A phenylalanine, the only one in the target, lay among the helical residues that formed the binding site on this prefoldin from Trichosporonaceae (the sequence may represent a single domain).

The target sequence was: MSSAAYSAQIQNTLVPALAAVREEIARVDGDIRDYEQVARRLERLDGKPHAGPSELGAGVWVDTVVPSTAAITLDLGLDVHLALPPKEAAEYATRRAGVLKKKREVLVRREERLLWEVEQFEGAVREAQAREAQSA

The starting binder was a 119-residue nanobody: EVQLVESGGGLVQPGGSLTLSCAASGSTDGIYLMAWYRQAPGKKRELVAGILSLGLTGYMDSVKGRFTISRDNAKNSVYLQMNSLRAEDTAVYYCAALEIVNSRVYDYWGQGTLVTVSS

A model of the two together, with the target as the first chain:
Amino acid sequence: MSSAAYSAQIQNTLVPALAAVREEIARVDGDIRDYEQVARRLERLDGKPHAGPSELGAGVWVDTVVPSTAAITLDLGLDVHLALPPKEAAEYATRRAGVLKKKREVLVRREERLLWEVEQFEGAVREAQAREAQSA
Amino acid sequence: EVQLVESGGGLVQPGGSLTLSCAASGSTDGIYLMAWYRQAPGKKRELVAGILSLGLTGYMDSVKGRFTISRDNAKNSVYLQMNSLRAEDTAVYYCAALEIVNSRVYDYWGQGTLVTVSS
């Protein structure tokens, strides 16, 4: 088996798998940040009126007053909505971030494994190339 | 679904040898890498040796020249020949397999076999 065939196997299997894991970690990190930010904002609510900027869309903001924060409606996507008190909504967001952090731990271990394996087998290919050159 | 069963662990004196075996069963056609990992108490699990489906082998530095990984495709088995064993090689050794489908990683692990190198 030539070193070129070994290199092709690494490039066609392991390297794309490493890239895919890295992309998934980046997506998970974004979702964690979003849930943690939501949880912090919800923890500041107490059912009382609050003033602050609100986004109308397209980067346009207006100063608003929210007359009640006693119930927070979470849009979970896929036409799923939950209406919760701010404390319960913040607890939900924190639990979601926690679940994602556990998923991230699994992905990071997989990334570490794939990276180490790519490095080891790229080194083995260089050794095989050296042996092939000595035999030529 | 892939199942991995390790065997061959035991107690051995420094300088001795052991052969670990890992039998794979189930749907093994998609496996691109089989490897041995080890974990000593209080330490992280570390890659020891691996073999790609095309036959290329790789080793961690501290075992090069002492350990040899091989595969018997007829038996769906992978072996780790460990020679010149040292106290630092004491660990639970795990067989692992990597299947990659559409760039998604699926990994399978055995339950481990203990190797103790001691006087």

All structures and effects were obtained by computation, and none was measured experimentally. Numbering is sequential along each chain and follows no antibody scheme.

In the starting model, the binder's CDR2 covered target Tyr6, Gln9, Phe121 and Ala124, while CDR1 met Thr13, Glu117 and Phe121. CDR3 reached target Arg110 and Arg113, and framework residues added contacts around Trp116.

The first step, L52H, replaced a CDR2 leucine that rested against target Gln9 and Phe121. In predicted binding, the advantage went to the starting design by a wide margin. The variant could not be placed reliably, perhaps because polar histidine was a poor partner for the phenylalanine ring.

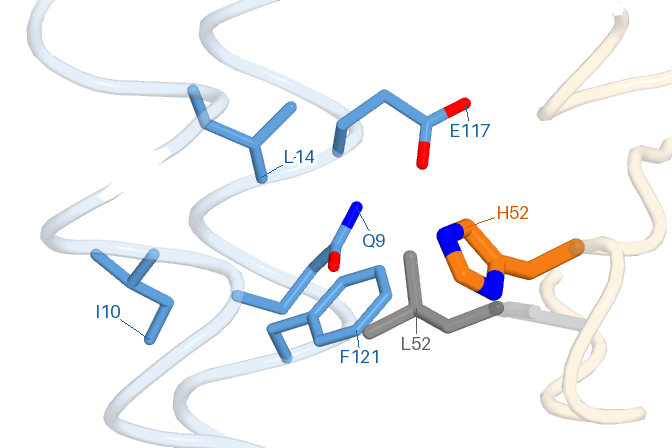
L52H beside target Gln9, Leu14 and Phe121, with the old side chain gray, the new one orange and target residues blue. Throughout, dashed lines are the polar contacts of just the one model drawn; the text counts only contacts that most of the models share.

Next, G50L and A97V enlarged residues in CDR2 and CDR3 that grazed target Phe121 and Arg113, respectively. This binder was expected to bind far less avidly than the starting design. No dependable pose emerged, and crowding at either position may have been responsible.

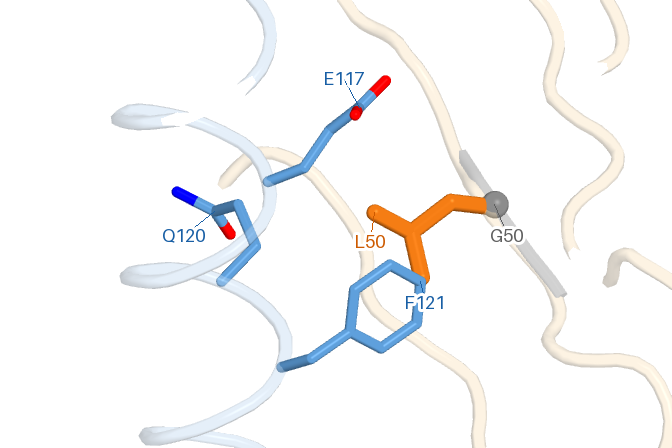
G50L, overlaid on the earlier pose, with target Glu117, Gln120 and Phe121.

L56F changed the CDR2 leucine lying against target Tyr6, Phe121 and Ala124. Computed affinity declined from that of the starting design. The new contacts were uncertain, but a rigid ring plausibly fitted this hydrophobic patch less well than leucine.

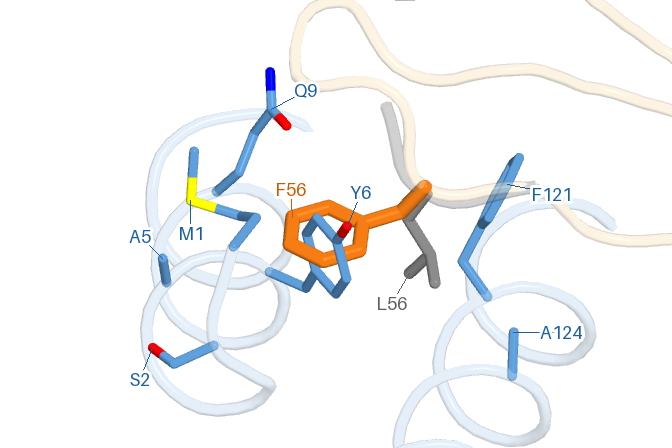
L56F, overlaid on the earlier pose, with target Tyr6, Phe121 and Ala124.

L54T and G58D were then combined in CDR2. Leu54 had contacted target Tyr6 and Gln9, hydrogen-bonding to the latter through its backbone, while Gly58 skimmed Phe121. The likely result was a large loss of affinity. No clear pose was found; reduced nonpolar contact or an ill-placed charge could each have contributed.

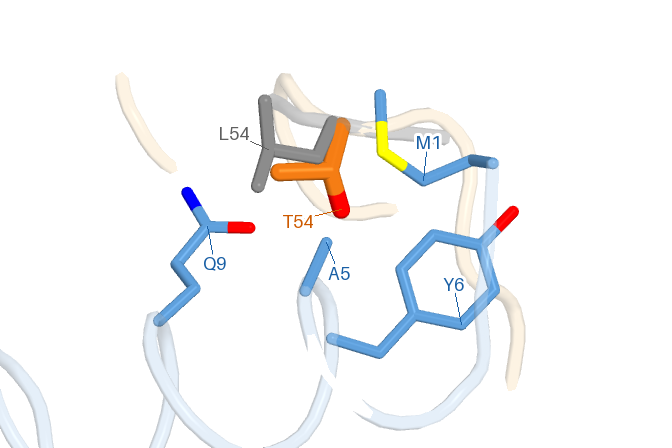
L54T, overlaid on the earlier pose, with target Tyr6 and Gln9.

Y32F and S103G altered a CDR1 tyrosine resting on target Thr13 and a CDR3 serine that brushed Ala20. Predicted binding favored the variant over the starting design, and both mutations were carried forward. Phe32 retained Thr13 and added target Leu14, which binder Leu33 now also reached; binder Asp107 settled against Arg110, and Gly103 remained peripheral. Losing the hydroxyl may have suited the nonpolar Leu14, although neither mutation was tested alone.

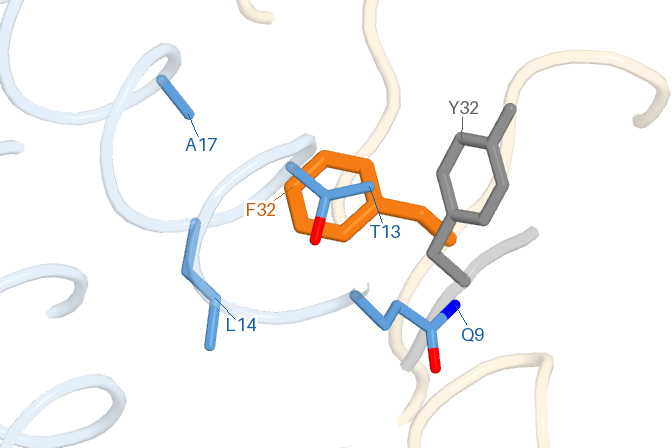
Y32F with target Thr13, Leu14 and Ala17.

D107R reversed the charge of the CDR3 aspartate that formed a salt bridge with target Arg110. The variant was expected to bind much less avidly than the best design so far. It had no well-defined pose, consistent with repulsion from the target's clustered arginines.

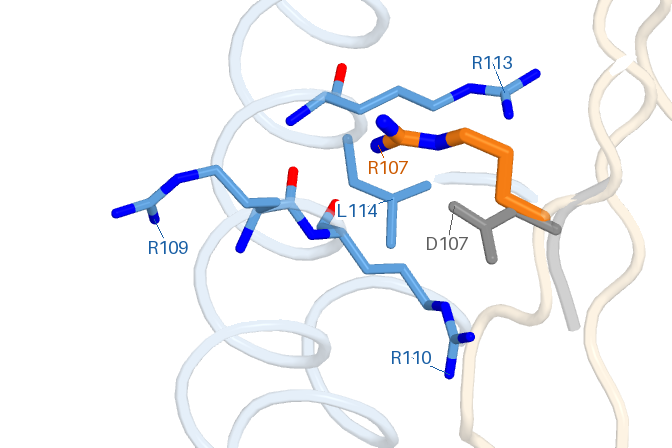
D107R, overlaid on the earlier pose, with target Arg109, Arg110 and Arg113.

F32W enlarged the ring on target Thr13 and Leu14, while G55R replaced a CDR2 glycine that scarcely met Tyr6. Modelled affinity fell far below that of the best design so far. The geometry was unresolved, and either added side-chain bulk or the loss of glycine's backbone freedom might have been the cause.

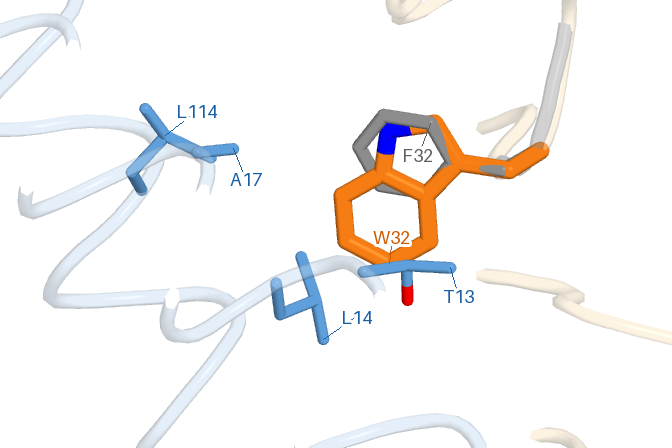
F32W, overlaid on the earlier pose, with target Thr13 and Leu14.

L56Y returned to the leucine contacting target Tyr6, Phe121 and Ala124. The prediction pointed to a large loss of affinity. No trustworthy pose resulted, and together with L56F this suggested that the position accommodated aromatic rings poorly, despite its aromatic neighbors.

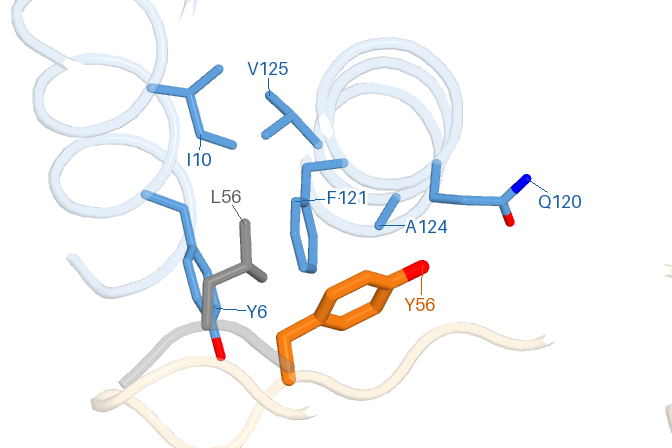
L56Y with target Tyr6, Phe121 and Ala124.

The following step paired L54T, at the contact with target Tyr6 and Gln9, with L98I, at a CDR3 leucine lying on Arg113 and Leu114. The best design so far held a large advantage in predicted binding. The variant's placement was uncertain. Both new side chains branch close to the backbone, which may have disturbed either loop.

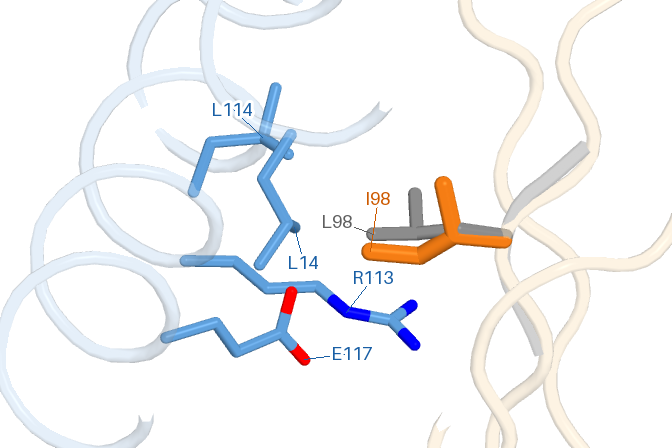
L98I, overlaid on the earlier pose, with target Arg113, Leu114 and Glu117.

F32M and L54M substituted methionine for the ring on target Thr13 and Leu14 and for the leucine on Tyr6 and Gln9. This binder was expected to bind far more weakly than the best design so far. No convincing complex formed in the model, hinting that hydrophobicity could not replace shape at one or both positions.

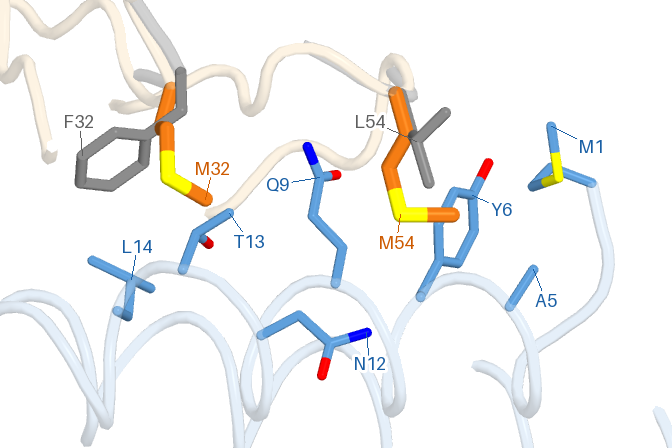
L54M and F32M, overlaid on the earlier pose, with target Tyr6, Gln9, Thr13 and Leu14.

L54I and L98W changed the leucine on target Tyr6 and Gln9 and the one on Arg113 and Leu114. Computed affinity dropped steeply from the best design so far. Contacts could not be assigned, and either isoleucine's branching or tryptophan's size might have interfered.

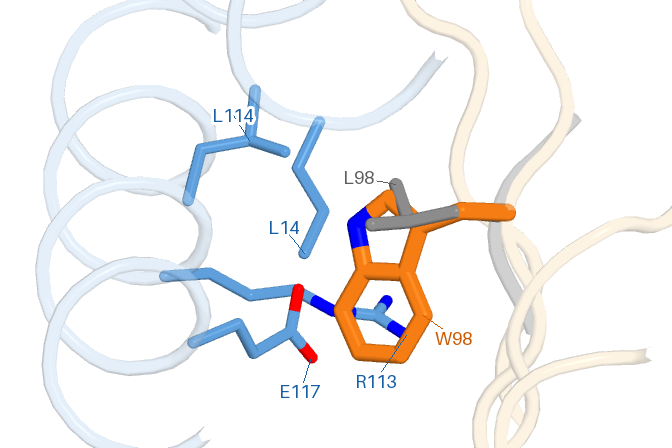
L98W, overlaid on the earlier pose, with target Arg113, Leu114 and Glu117.

L52I and L56D altered the leucines flanking target Phe121, the former also touching Gln9 and Leu14, the latter Tyr6 and Ala124. A large loss of affinity was the probable outcome. The pose was indeterminate. Burying a carboxylate in a nonpolar patch seemed the likelier cause, although its effect was not isolated.

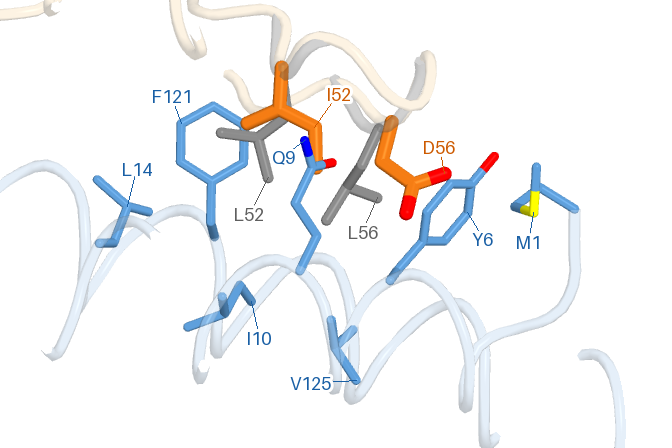
L56D and L52I, overlaid on the earlier pose, with target Tyr6, Gln9 and Phe121.

G50D and L56K put charges in place of the glycine at the edge of target Phe121 and the leucine on Tyr6, Phe121 and Ala124. Predicted binding strongly favored the best design so far. The variant found no reliable position, possibly because either charge would have had to shed water beside the ring.

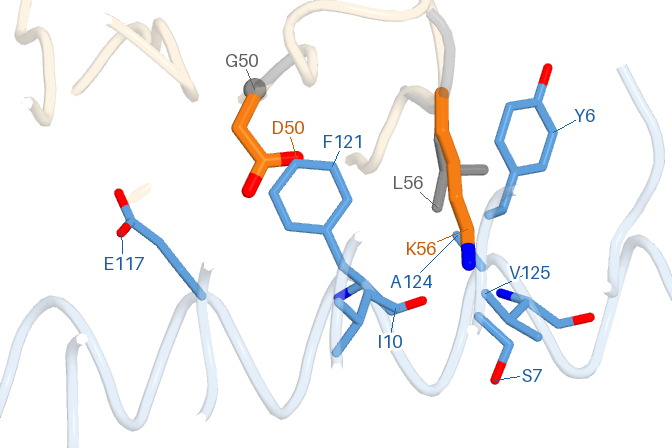
L56K and G50D, overlaid on the earlier pose, with target Tyr6, Glu117 and Phe121.

L52F made an aromatic residue of the leucine on target Gln9, Leu14 and Phe121. The variant was expected to bind about as avidly as the best design so far, and was not kept. In a shifted pose, Phe52 lay against target Trp116, Glu117, Gln120 and Phe121. Binder Phe32 gained Phe121 while binder Leu33 lost it and Leu14, so gains and losses may have cancelled.

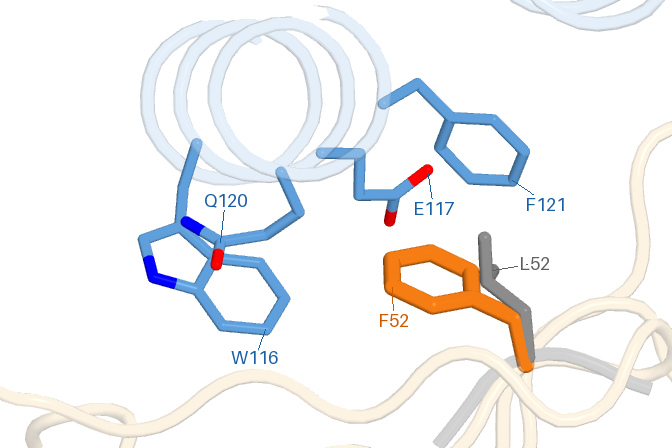
L52F, with the old binder overlaid on the new pose, beside target Trp116, Glu117, Gln120 and Phe121.

F32N and L54F removed the ring on target Thr13 and Leu14 and introduced one at the contact with Tyr6 and Gln9. Modelled affinity declined sharply from the best design so far. Asn32 only brushed the former partners, while Phe54 met target Met1 and Gln9 without the Tyr6 contact or backbone hydrogen bond. Either loss could have accounted for the decline.

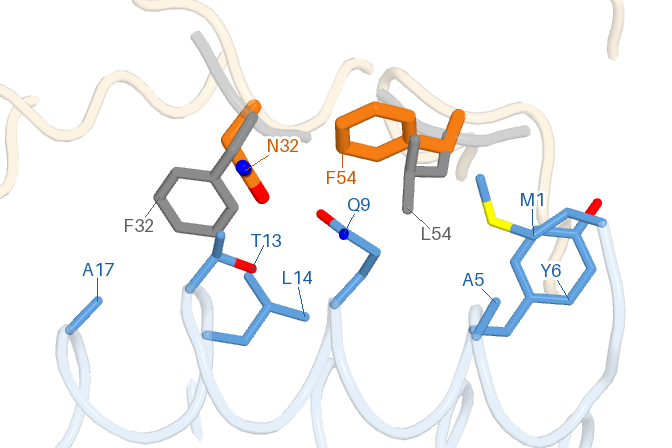
L54F and F32N with target Met1, Tyr6, Gln9, Thr13 and Leu14.

L98Q exchanged the leucine on target Arg113 and Leu114 for an amide. The prediction indicated a gain in affinity, and the variant became the best design so far. Gln98 stayed against Arg113 and hydrogen-bonded to both it and target Glu117. The pose shifted, with binder Phe32 taking over Glu117 and Phe121 from binder Leu33, which moved onto Arg113. An amide both donates and accepts hydrogen bonds, which probably suited this oppositely charged pair.

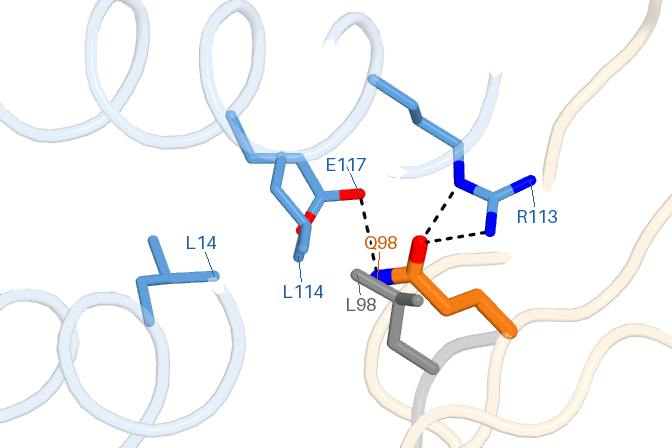
L98Q with target Arg113, Leu114 and Glu117.

G58Y added a ring at the CDR2 glycine, which now lay in faint contact with target Trp116 and Gln120. In predicted binding, the best design so far was well ahead, by a large margin. No credible pose was obtained, suggesting that there was little room for a side chain.

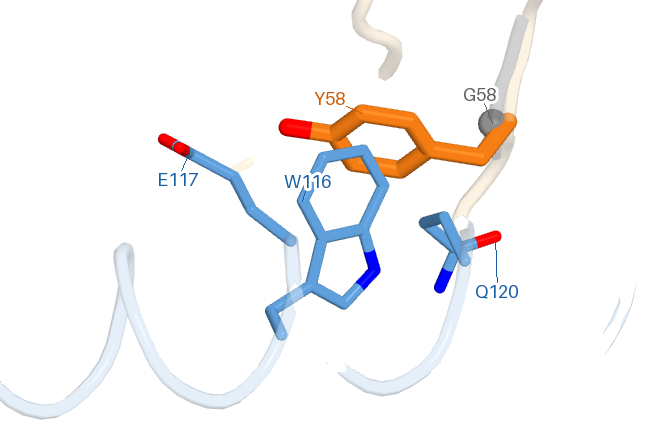
G58Y, overlaid on the earlier pose, with target Trp116, Glu117 and Gln120.

G58R replaced the same glycine bordering target Trp116 and Gln120. This binder was expected to bind far less avidly than the best design so far. Arg58 nevertheless hydrogen-bonded to target Gln120, lay against it and Phe121, and formed a salt bridge with Glu127. The pose shifted, however, and binder Phe32 ceded Glu117 and Phe121 to Leu33. The new contacts alone did not explain the result, though the rearrangement may have cost more than they returned.

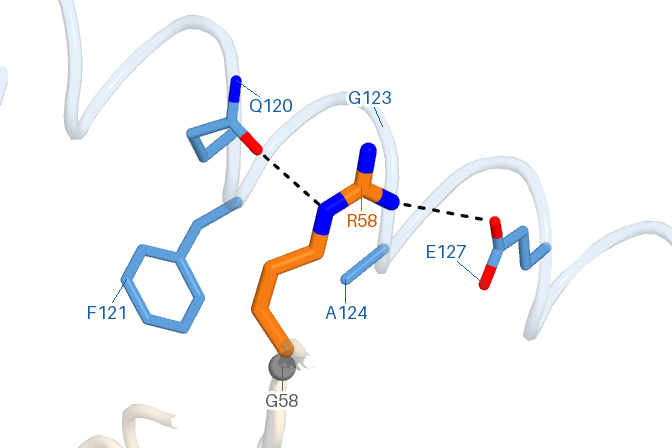
G58R, with the old binder overlaid on the new pose, beside target Gln120, Phe121 and Glu127.

The best design overall carried Y32F, L98Q and S103G: EVQLVESGGGLVQPGGSLTLSCAASGSTDGIFLMAWYRQAPGKKRELVAGILSLGLTGYMDSVKGRFTISRDNAKNSVYLQMNSLRAEDTAVYYCAAQEIVNGRVYDYWGQGTLVTVSS

It was predicted to bind far better than the starting design, with moderate confidence in the modelled interface.

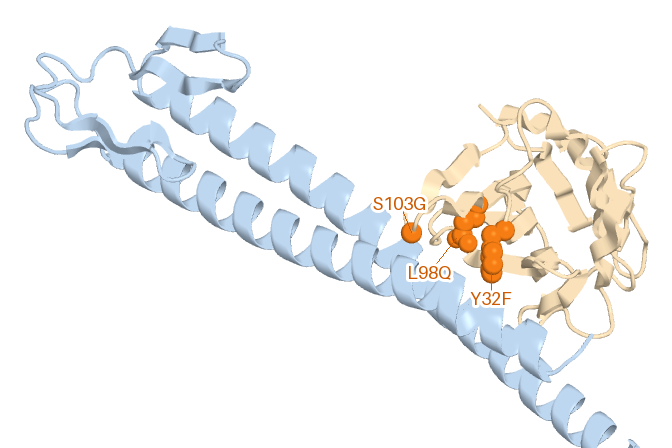
The final complex, with the target pale blue, the binder pale orange and the side chains that differ from the start as orange spheres.

Taken together, the predictions favored nonpolar side chains around target Phe121 and polar partners for the charged residues nearby. On the binder, this meant phenylalanine at 32, spanning target Thr13, Leu14 and Phe121; leucine or phenylalanine at 52; and leucine at 56. Leucine at 54, against target Tyr6 and Gln9, also appeared worth keeping, although it was only ever changed alongside another residue. The charged region was best met by glutamine at 98, bridging target Arg113 and Glu117, and aspartate at 107, pairing with Arg110 and Arg113. The predictions disfavored histidine at 52, aromatic rings at 56, large side chains at 58 and a positive charge at 107. On the weaker evidence of paired mutations, they also argued against a charge at 56 and against replacing the binder's glycines at 50 and 55.